# Nanobody design against a Eubacteriales ferredoxin

Target, ferredoxin from Eubacteriales: MKMNRNEMEALYAFGCPNLKATVERLRMVAALAPDPVAKKLFYMFSVKLSAEGVERWYRCFYCKLRVLKNYKC

Starting nanobody, numbered sequentially along the chain: QVQLQESGGGLVQAGGSLRLSCAASGSISSIAYMGWYRQAPGKQRELVAVILGGSLIYADSVKGRFTISRDNAKNTVYLQMDSLRPEDTAVYYCNAARRDLVPKWYWGQGTQVTVSS

Computed backbone of the complex, before any changes:
């Protein structure tokens, strides 16, 4: 799966180590977002993260993302 | 929790410039999304520009004319508006979301921008 810059920033901004929780957070952010562009960004990213097989690598990827931005796993 | 205060609005002639400011206070250490929206009379509120972490997002109608920037030391976001047109006339609202409390969006009270022909 490929992520663009906006998706990486959204993951850093609202994500957590738990994949299900991250998907739920992104969908809540999308539901409450004030405009269609933000809604689409957050909702569609949550759909990408719901794809089969993502759970196998998500936590490790998220921890690496946090290390690059000074987050500890 | 988070308070947002806009300033810098006013009346300007077409072709002119304005700089809007939005200062954030309160529980601000977790703000991850800040930006500007506008609402013209009789229209729906629309996105103007947003900072999401290191990414900048602009509405097509303002690209090349408006610049969003941030001063992290002051927790202030700016909107530099150049080459203003009468259709930019609107109330401009500052907006923010916190990274650690996903469902909560914060709004300022708005500042009027009027562009005369």
């Amino acid at each position: 799966m490929k992520m663009n810059r906006n998706e990486m920033e959204a993951l850093y901004a609202f994500g957590c180590p738990n994949l299900k929780a991250t998907v739920e957070r992104l969908r809540m952010v999308a539901a409450l977002a004030p405009d269609p562009v933000a809604k689409k960004l957050f909702y569609m990213f949550s759909v990408k993260l719901s794809a089969e097989g993502v759970e196998r690598w998500y936590r490790c990827f998220y921890c690496k993302l946090r290390v690059l931005k000074n987050y500890k796993c | 929790q988070v308070q947002l205060q806009e300033s810098g609005g006013g009346l300007v002639q077409a072709g002119g410039s304005l700089r809007l400011s939005c200062a954030a206070s309160g529980s601000i250490s977790s703000i991850a999304y800040m930006g500007w929206y506008r609402q013209a009379p009789g229209k729906q509120r629309e996105l103007v520009a947003v900072i999401l972490g290191g990414s900048l997002i602009y509405a097509d109608s303002v690209k090349g004319r408006f610049t969003i920037s941030r001063d992290n030391a002051k927790n202030t976001v700016y909107l530099q508006m150049d080459s203003l047109r009468p259709e930019d006339t609107a109330v401009y609202y500052c907006n923010a979301a916190r990274r650690d409390l996903v469902p909560k969006w914060y709004w300022g009270q708005g500042t009027q921008v009027t562009v005369s022909s």

All structures and binding effects here are computed rather than measured.

## Step 1: Leu52Tyr + Ser55Thr + Asn95Tyr

Nanobody variant Leu52Tyr + Ser55Thr + Asn95Tyr is predicted to be a weaker binder than the starting design, which remains the current lead. In the binder's CDR2, Leu52 rests against target Glu9, Ala10 and Phe42, and Ser55 hydrogen-bonds to target Asn6. Asn95 in CDR3 only grazes target Pro34. The variant cannot be placed reliably, and no single substitution can be blamed.

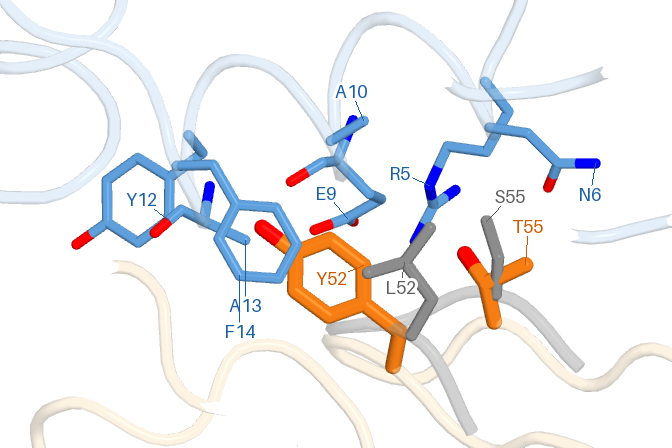
Leu52Tyr and Ser55Thr overlaid on the earlier pose near target Asn6, Glu9 and Ala10, with old side chains gray, new ones orange and target residues blue. Dashes in these pictures mark polar contacts in a single prediction; the text goes by what most predictions agree on, which may be fewer bonds.

## Step 2: Leu52Lys

With Leu52Lys, the binder is expected to bind far less tightly. No dependable pose emerges, but lysine plausibly pays a penalty for bringing a charge toward the target's nonpolar Ala10 and Phe42, even with Glu9 nearby.

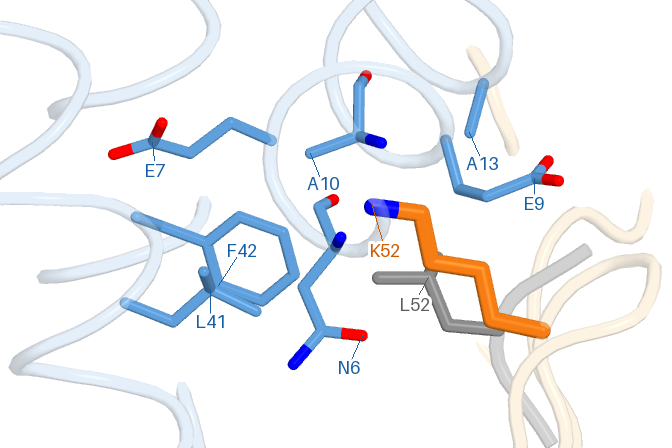
Leu52Lys overlaid on the earlier pose near target Glu9, Ala10 and Phe42.

## Step 3: Gly54Asp

The Gly54Asp variant should, by prediction, bind about as well as the current lead. This CDR2 position keeps its backbone hydrogen bond to target Glu9, adds one to target Arg5 and forms a salt bridge with target Lys69. Repulsion between the aspartate and that same Glu9 may cancel these gains. The substitution is not kept.

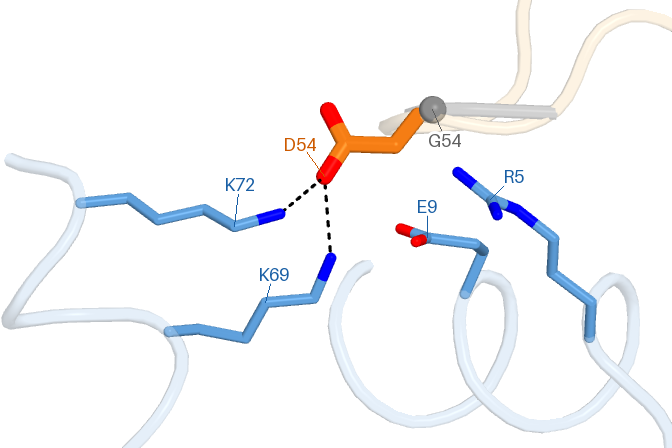
Gly54Asp with target Arg5, Glu9 and Lys69.

## Step 4: Ala32Val + Gly53Lys + Asn95Tyr

Variant Ala32Val + Gly53Lys + Asn95Tyr is modelled as a poorer binder. In the lead, CDR1 Ala32 sits against target Ala13, while binder Gly53 and Asn95 lightly touch target Glu9 and Pro34, respectively. The variant's placement is uncertain, so contacts cannot explain the loss.

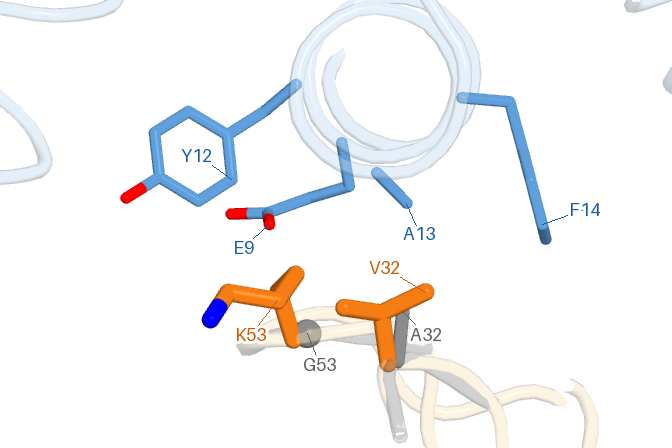
Ala32Val and Gly53Lys near target Glu9, Ala13 and Phe14.

## Step 5: Gly53Lys

With Gly53Lys alone, the binder is expected to bind less tightly. Target Glu9 offers an opposite charge beside this CDR2 position, yet no reliable pose shows a pairing. The lysine may therefore have contributed to the loss in step 4.

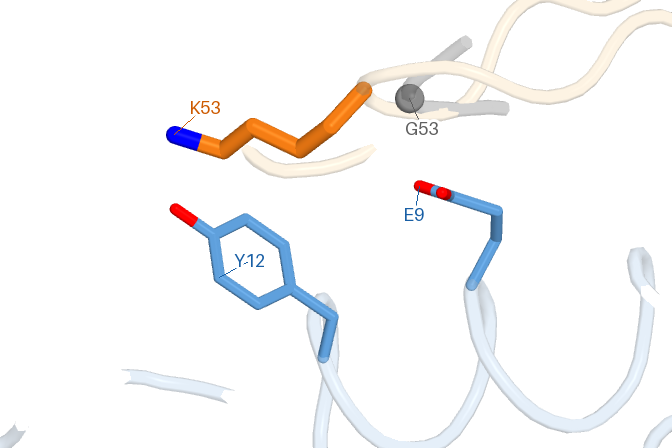
Gly53Lys near target Glu9 and Tyr12.

## Step 6: Leu52Asn

The Leu52Asn variant is predicted to bind less tightly than the current lead. Its contacts are unresolved, but a polar amide probably replaces leucine poorly against target Ala10 and Phe42.

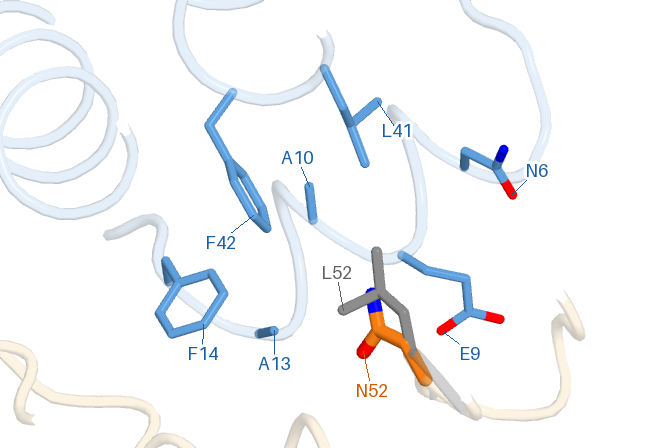
Leu52Asn overlaid on the earlier pose near target Glu9, Ala10 and Phe42.

## Step 7: Tyr33Asn + Leu52Phe + Gly54Ser

Variant Tyr33Asn + Leu52Phe + Gly54Ser behaves in the model as a compromised binder, with no settled pose. Binder Tyr33, in CDR1, and Leu52 both lean on target Phe42 in the lead. Shrinking one while enlarging the other may spoil that fit, though the three effects cannot be separated.

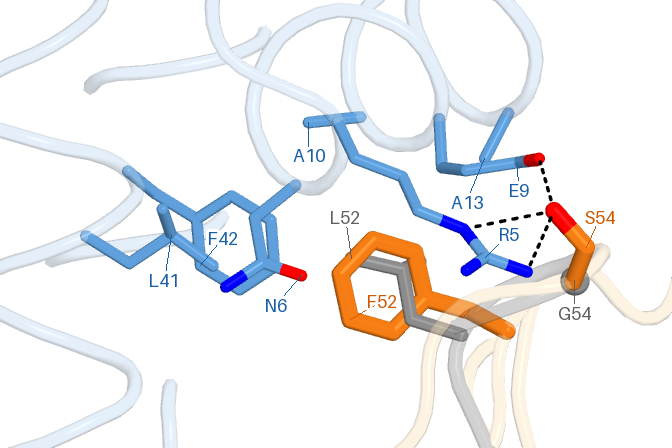
Leu52Phe and Gly54Ser near target Glu9, Ala10 and Phe42.

## Step 8: Gly53Pro + Ile57Pro + Val102Glu

With Gly53Pro + Ile57Pro + Val102Glu, binding is expected to weaken. In the lead, binder Ile57 lies against target Asn6, and CDR3 Val102 brushes target Met28. Two prolines could distort CDR2, but there is no trustworthy pose to confirm this.

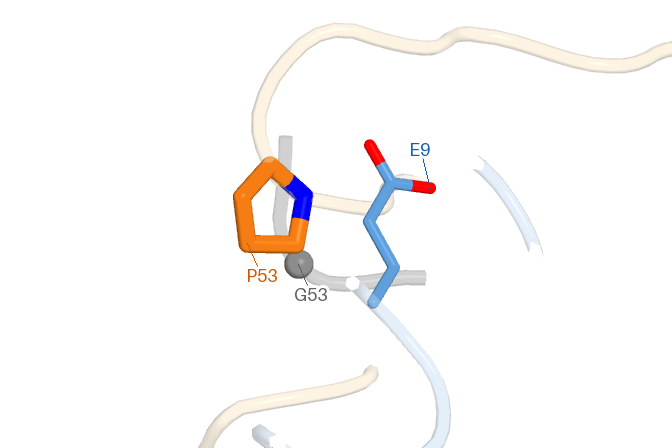
Gly53Pro beside target Glu9.

## Step 9: Gly53Arg

The Gly53Arg variant should match the current lead in modelled binding. Where glycine made little contact, arginine lies against target Glu9 and Tyr12 and forms a salt bridge with the glutamate. These added contacts bring no clear benefit here, and the starting design remains the lead.

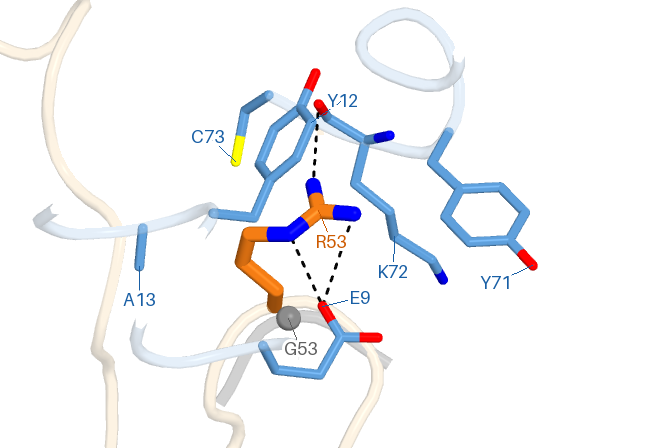
Gly53Arg with target Glu9, Tyr12 and Ala13.

## Step 10: Gly54Leu + Ser55Glu + Arg99Tyr

Variant Gly54Leu + Ser55Glu + Arg99Tyr is predicted to be a weaker binder. It alters the CDR2 residues that hydrogen-bond to target Glu9 and Asn6, along with CDR3 Arg99, which contacts target Ala13 and lies near target Arg66. Disturbing CDR2 may outweigh any relief of charge repulsion, but the new contacts are unknown.

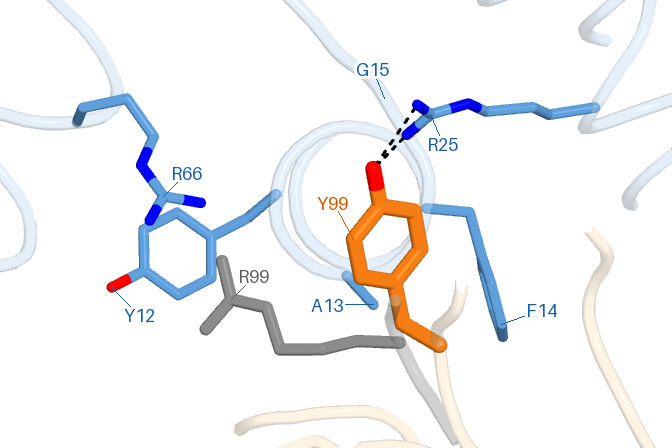
Arg99Tyr near target Ala13, Phe14 and Arg66.

## Step 11: Gly53Tyr

With Gly53Tyr, the binder is expected to bind less tightly. No convincing pose is found. A bulky ring may be harder to accommodate beside target Glu9 than glycine or arginine.

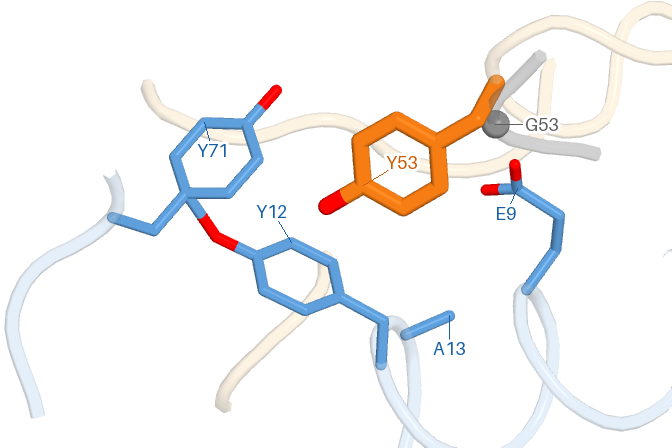
Gly53Tyr near target Glu9, Tyr12 and Tyr71.

## Step 12: Tyr33Trp + Arg99Ser

The Tyr33Trp + Arg99Ser variant should, by prediction, bind far more tightly than the current lead. Binder Trp33 keeps the contact with target Phe42 and extends to Ala38. Binder Ser99 still meets target Ala13, adds Phe14 and makes a backbone hydrogen bond to target Arg25. Elsewhere, binder Ser55 gains contact with target Arg5.

The larger ring probably covers the nonpolar patch better, while serine removes a positive charge near target Arg66. Neither is tested alone, and both carry forward in the new lead.

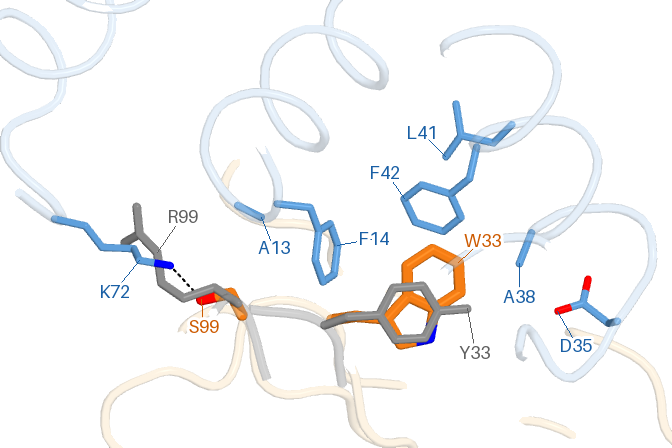
Tyr33Trp and Arg99Ser with target Ala13, Phe14, Ala38 and Phe42.

## Step 13: Trp33Phe + Ile57Thr + Val102Tyr

Variant Trp33Phe + Ile57Thr + Val102Tyr is modelled as a severely compromised binder and cannot be positioned with confidence. Smaller side chains at binder positions 33 and 57 may give up packing against target Ala38, Phe42 and Asn6. The added bulk near target Met28 could also contribute.

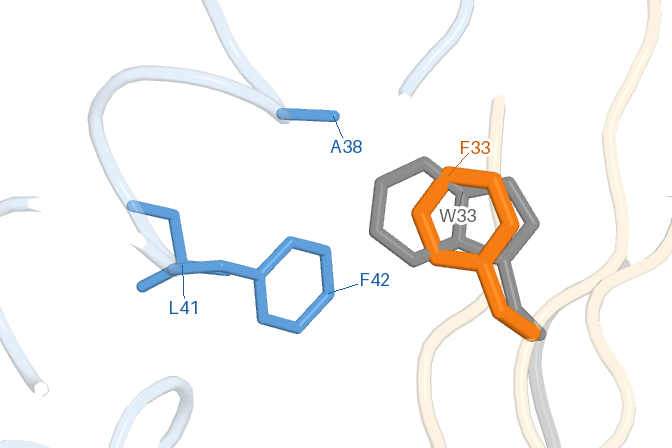
Trp33Phe near target Ala38, Leu41 and Phe42.

## Step 14: Gly53Phe + Gly54His

With Gly53Phe + Gly54His, the binder is expected to bind much less tightly. Binder Phe53 gains contact with target Tyr12, and His54 retains the backbone hydrogen bond to target Glu9, so the contacts do not explain the drop. Replacing adjacent glycines with rings may strain the loop.

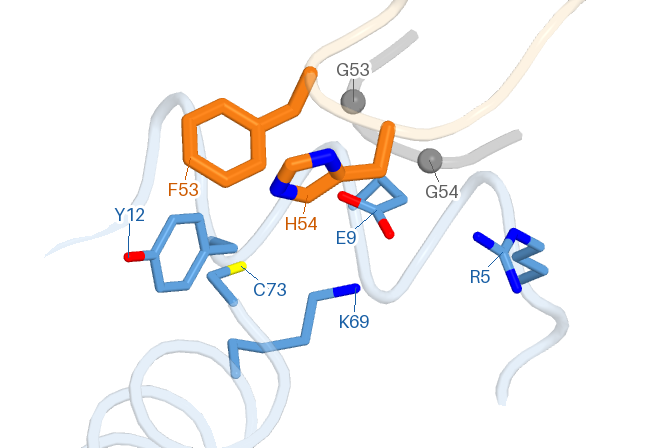
Gly53Phe and Gly54His with target Arg5, Glu9 and Tyr12.

## Step 15: Gly53Arg

The Gly53Arg variant is predicted to bind more tightly than the current lead, and replaces it. Arginine turns a glancing contact into a salt bridge with target Glu9 and lies along target Glu9, Tyr12 and Ala13, although binder Gly54 loses its backbone hydrogen bond to the glutamate. The same substitution was neutral in step 9, so its value appears to depend on the background, which now includes Trp33 and Ser99.

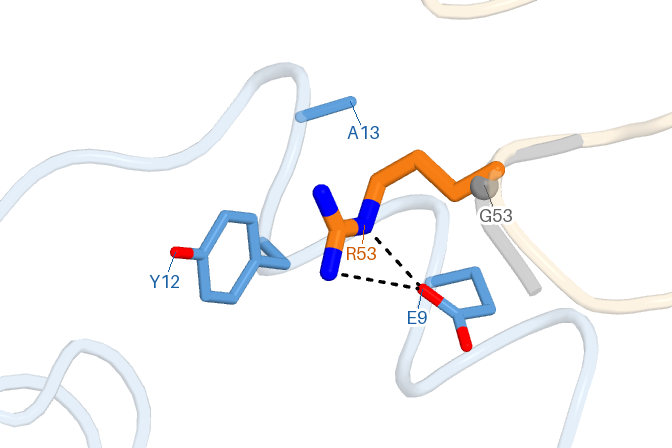
Gly53Arg with target Glu9, Tyr12 and Ala13.

## Step 16: Gly54Asp + Ser55Asp

Variant Gly54Asp + Ser55Asp behaves in the model as a poorer binder. Its Asp54 restores the backbone hydrogen bond to target Glu9, and its Asp55 bonds to both the side chain and backbone of target Asn6. Binder Ser99 loses contact with target Ala13. Two new negative charges near target Glu9 probably cost more than the hydrogen bonds return.

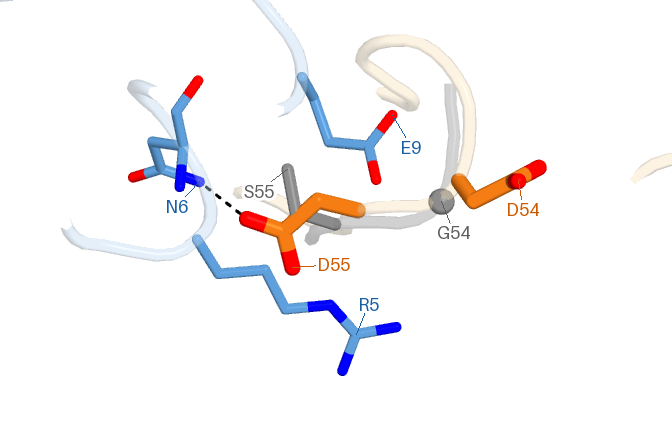
Gly54Asp and Ser55Asp with target Arg5, Asn6 and Glu9.

## Step 17: Ala32Val + Ala97Leu + Arg98Thr

With Ala32Val + Ala97Leu + Arg98Thr, the binder is expected to bind more tightly. Neither alanine makes firm contact in the current lead. Binder Val32 now meets target Ala13 and Phe14, and CDR3 Leu97 reaches target Phe14, Val29 and Phe42. Binder Trp105 gains packing against target Val29 and a hydrogen bond to its backbone.

Binder position 98 only skims target Phe14 before and after. Better filling of the hydrophobic surface is a likely explanation, though no substitution is isolated. All three carry forward.

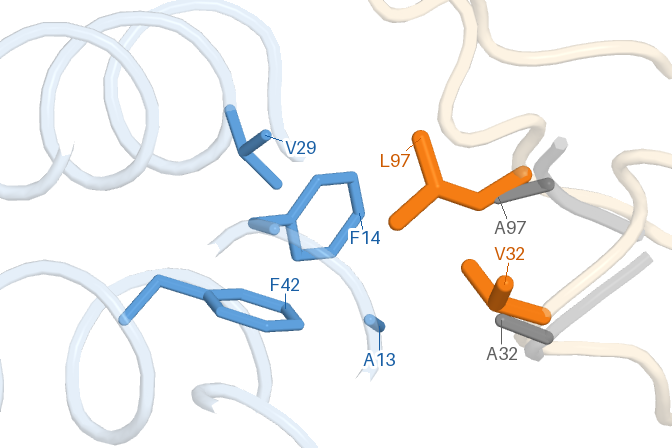
Ala32Val and Ala97Leu with target Ala13, Phe14, Val29 and Phe42.

## Step 18: Arg53Gly + Leu97Ala

The Arg53Gly + Leu97Ala variant should, by prediction, bind less tightly than the current lead. The reversions remove the salt bridge to target Glu9 and the packing of both side chains. Binder Leu52 also loses contact with target Asn6, and binder Trp105 loses its hydrogen bond to target Val29. Binder Gly54 regains its bond to target Glu9, apparently too little to compensate. This supports keeping Arg53 and Leu97 without separating their contributions.

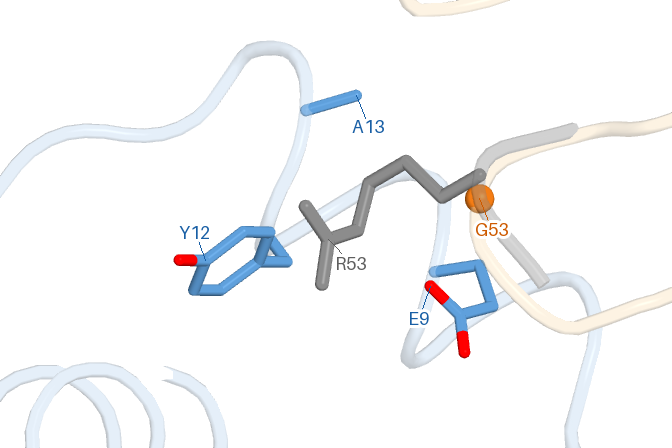
Arg53Gly with target Glu9, Tyr12 and Ala13.

## Step 19: Ser55Ile

Variant Ser55Ile is predicted to be a much weaker binder and is not kept. Isoleucine presses against target Arg5, Asn6 and Glu9 but loses serine's hydrogen bond to that asparagine. Covering these polar residues with a hydrocarbon side chain probably displaces water without supplying a new bonding partner.

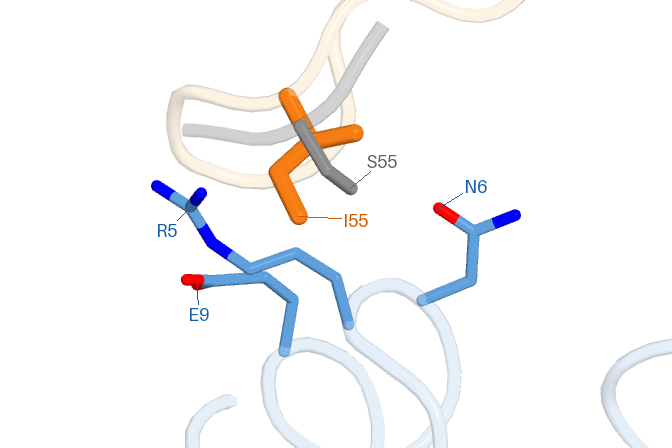
Ser55Ile with target Arg5, Asn6 and Glu9.

## Final design and what the target wants

The best design is the lead from step 17, carrying Ala32Val + Tyr33Trp + Gly53Arg + Ala97Leu + Arg98Thr + Arg99Ser. It is predicted to bind far better than the start, with a confidently modelled interface.

Final nanobody: QVQLQESGGGLVQAGGSLRLSCAASGSISSIVWMGWYRQAPGKQRELVAVILRGSLIYADSVKGRFTISRDNAKNTVYLQMDSLRPEDTAVYYCNALTSDLVPKWYWGQGTQVTVSS

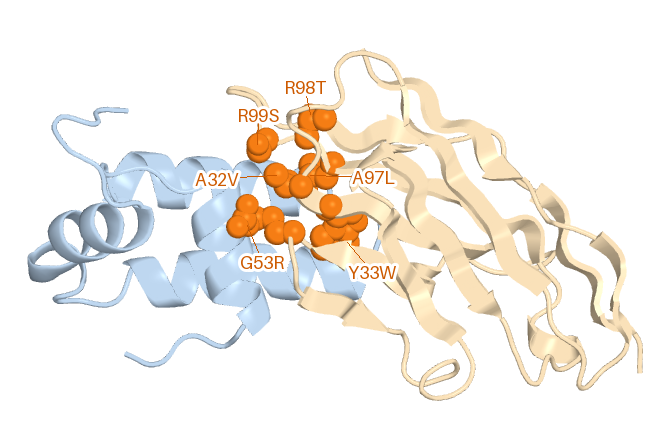
The final complex, with the target pale blue, the binder pale orange and side chains that differ from the start as orange spheres.

The predictions favor generous hydrophobic coverage of the target's helices: binder Trp33 against target Ala38 and Phe42, Val32 against target Ala13 and Phe14, and Leu97 among target Phe14, Val29 and Phe42. A small, neutral residue appears to suit binder position 99, whose backbone bonds to target Arg25. These preferences all come from combined substitutions. Binder Tyr37, Leu47, Pro103, Trp105 and Trp107 line the target stretch from Met28 to Val37, but are never varied.

In the binder's CDR2, the predictions favor leucine at 52, arginine at 53 to pair with target Glu9, glycine at 54, and a small hydrogen-bonding serine at 55, with Ile57 retained against target Asn6. They disfavor lysine or asparagine at 52, lysine or aromatic rings at 53, paired acids at 54 and 55, and a bulky hydrophobic residue at 55. Extra contacts alone do not ensure better predicted binding, so each side chain should match the polarity and charge of the surface it covers.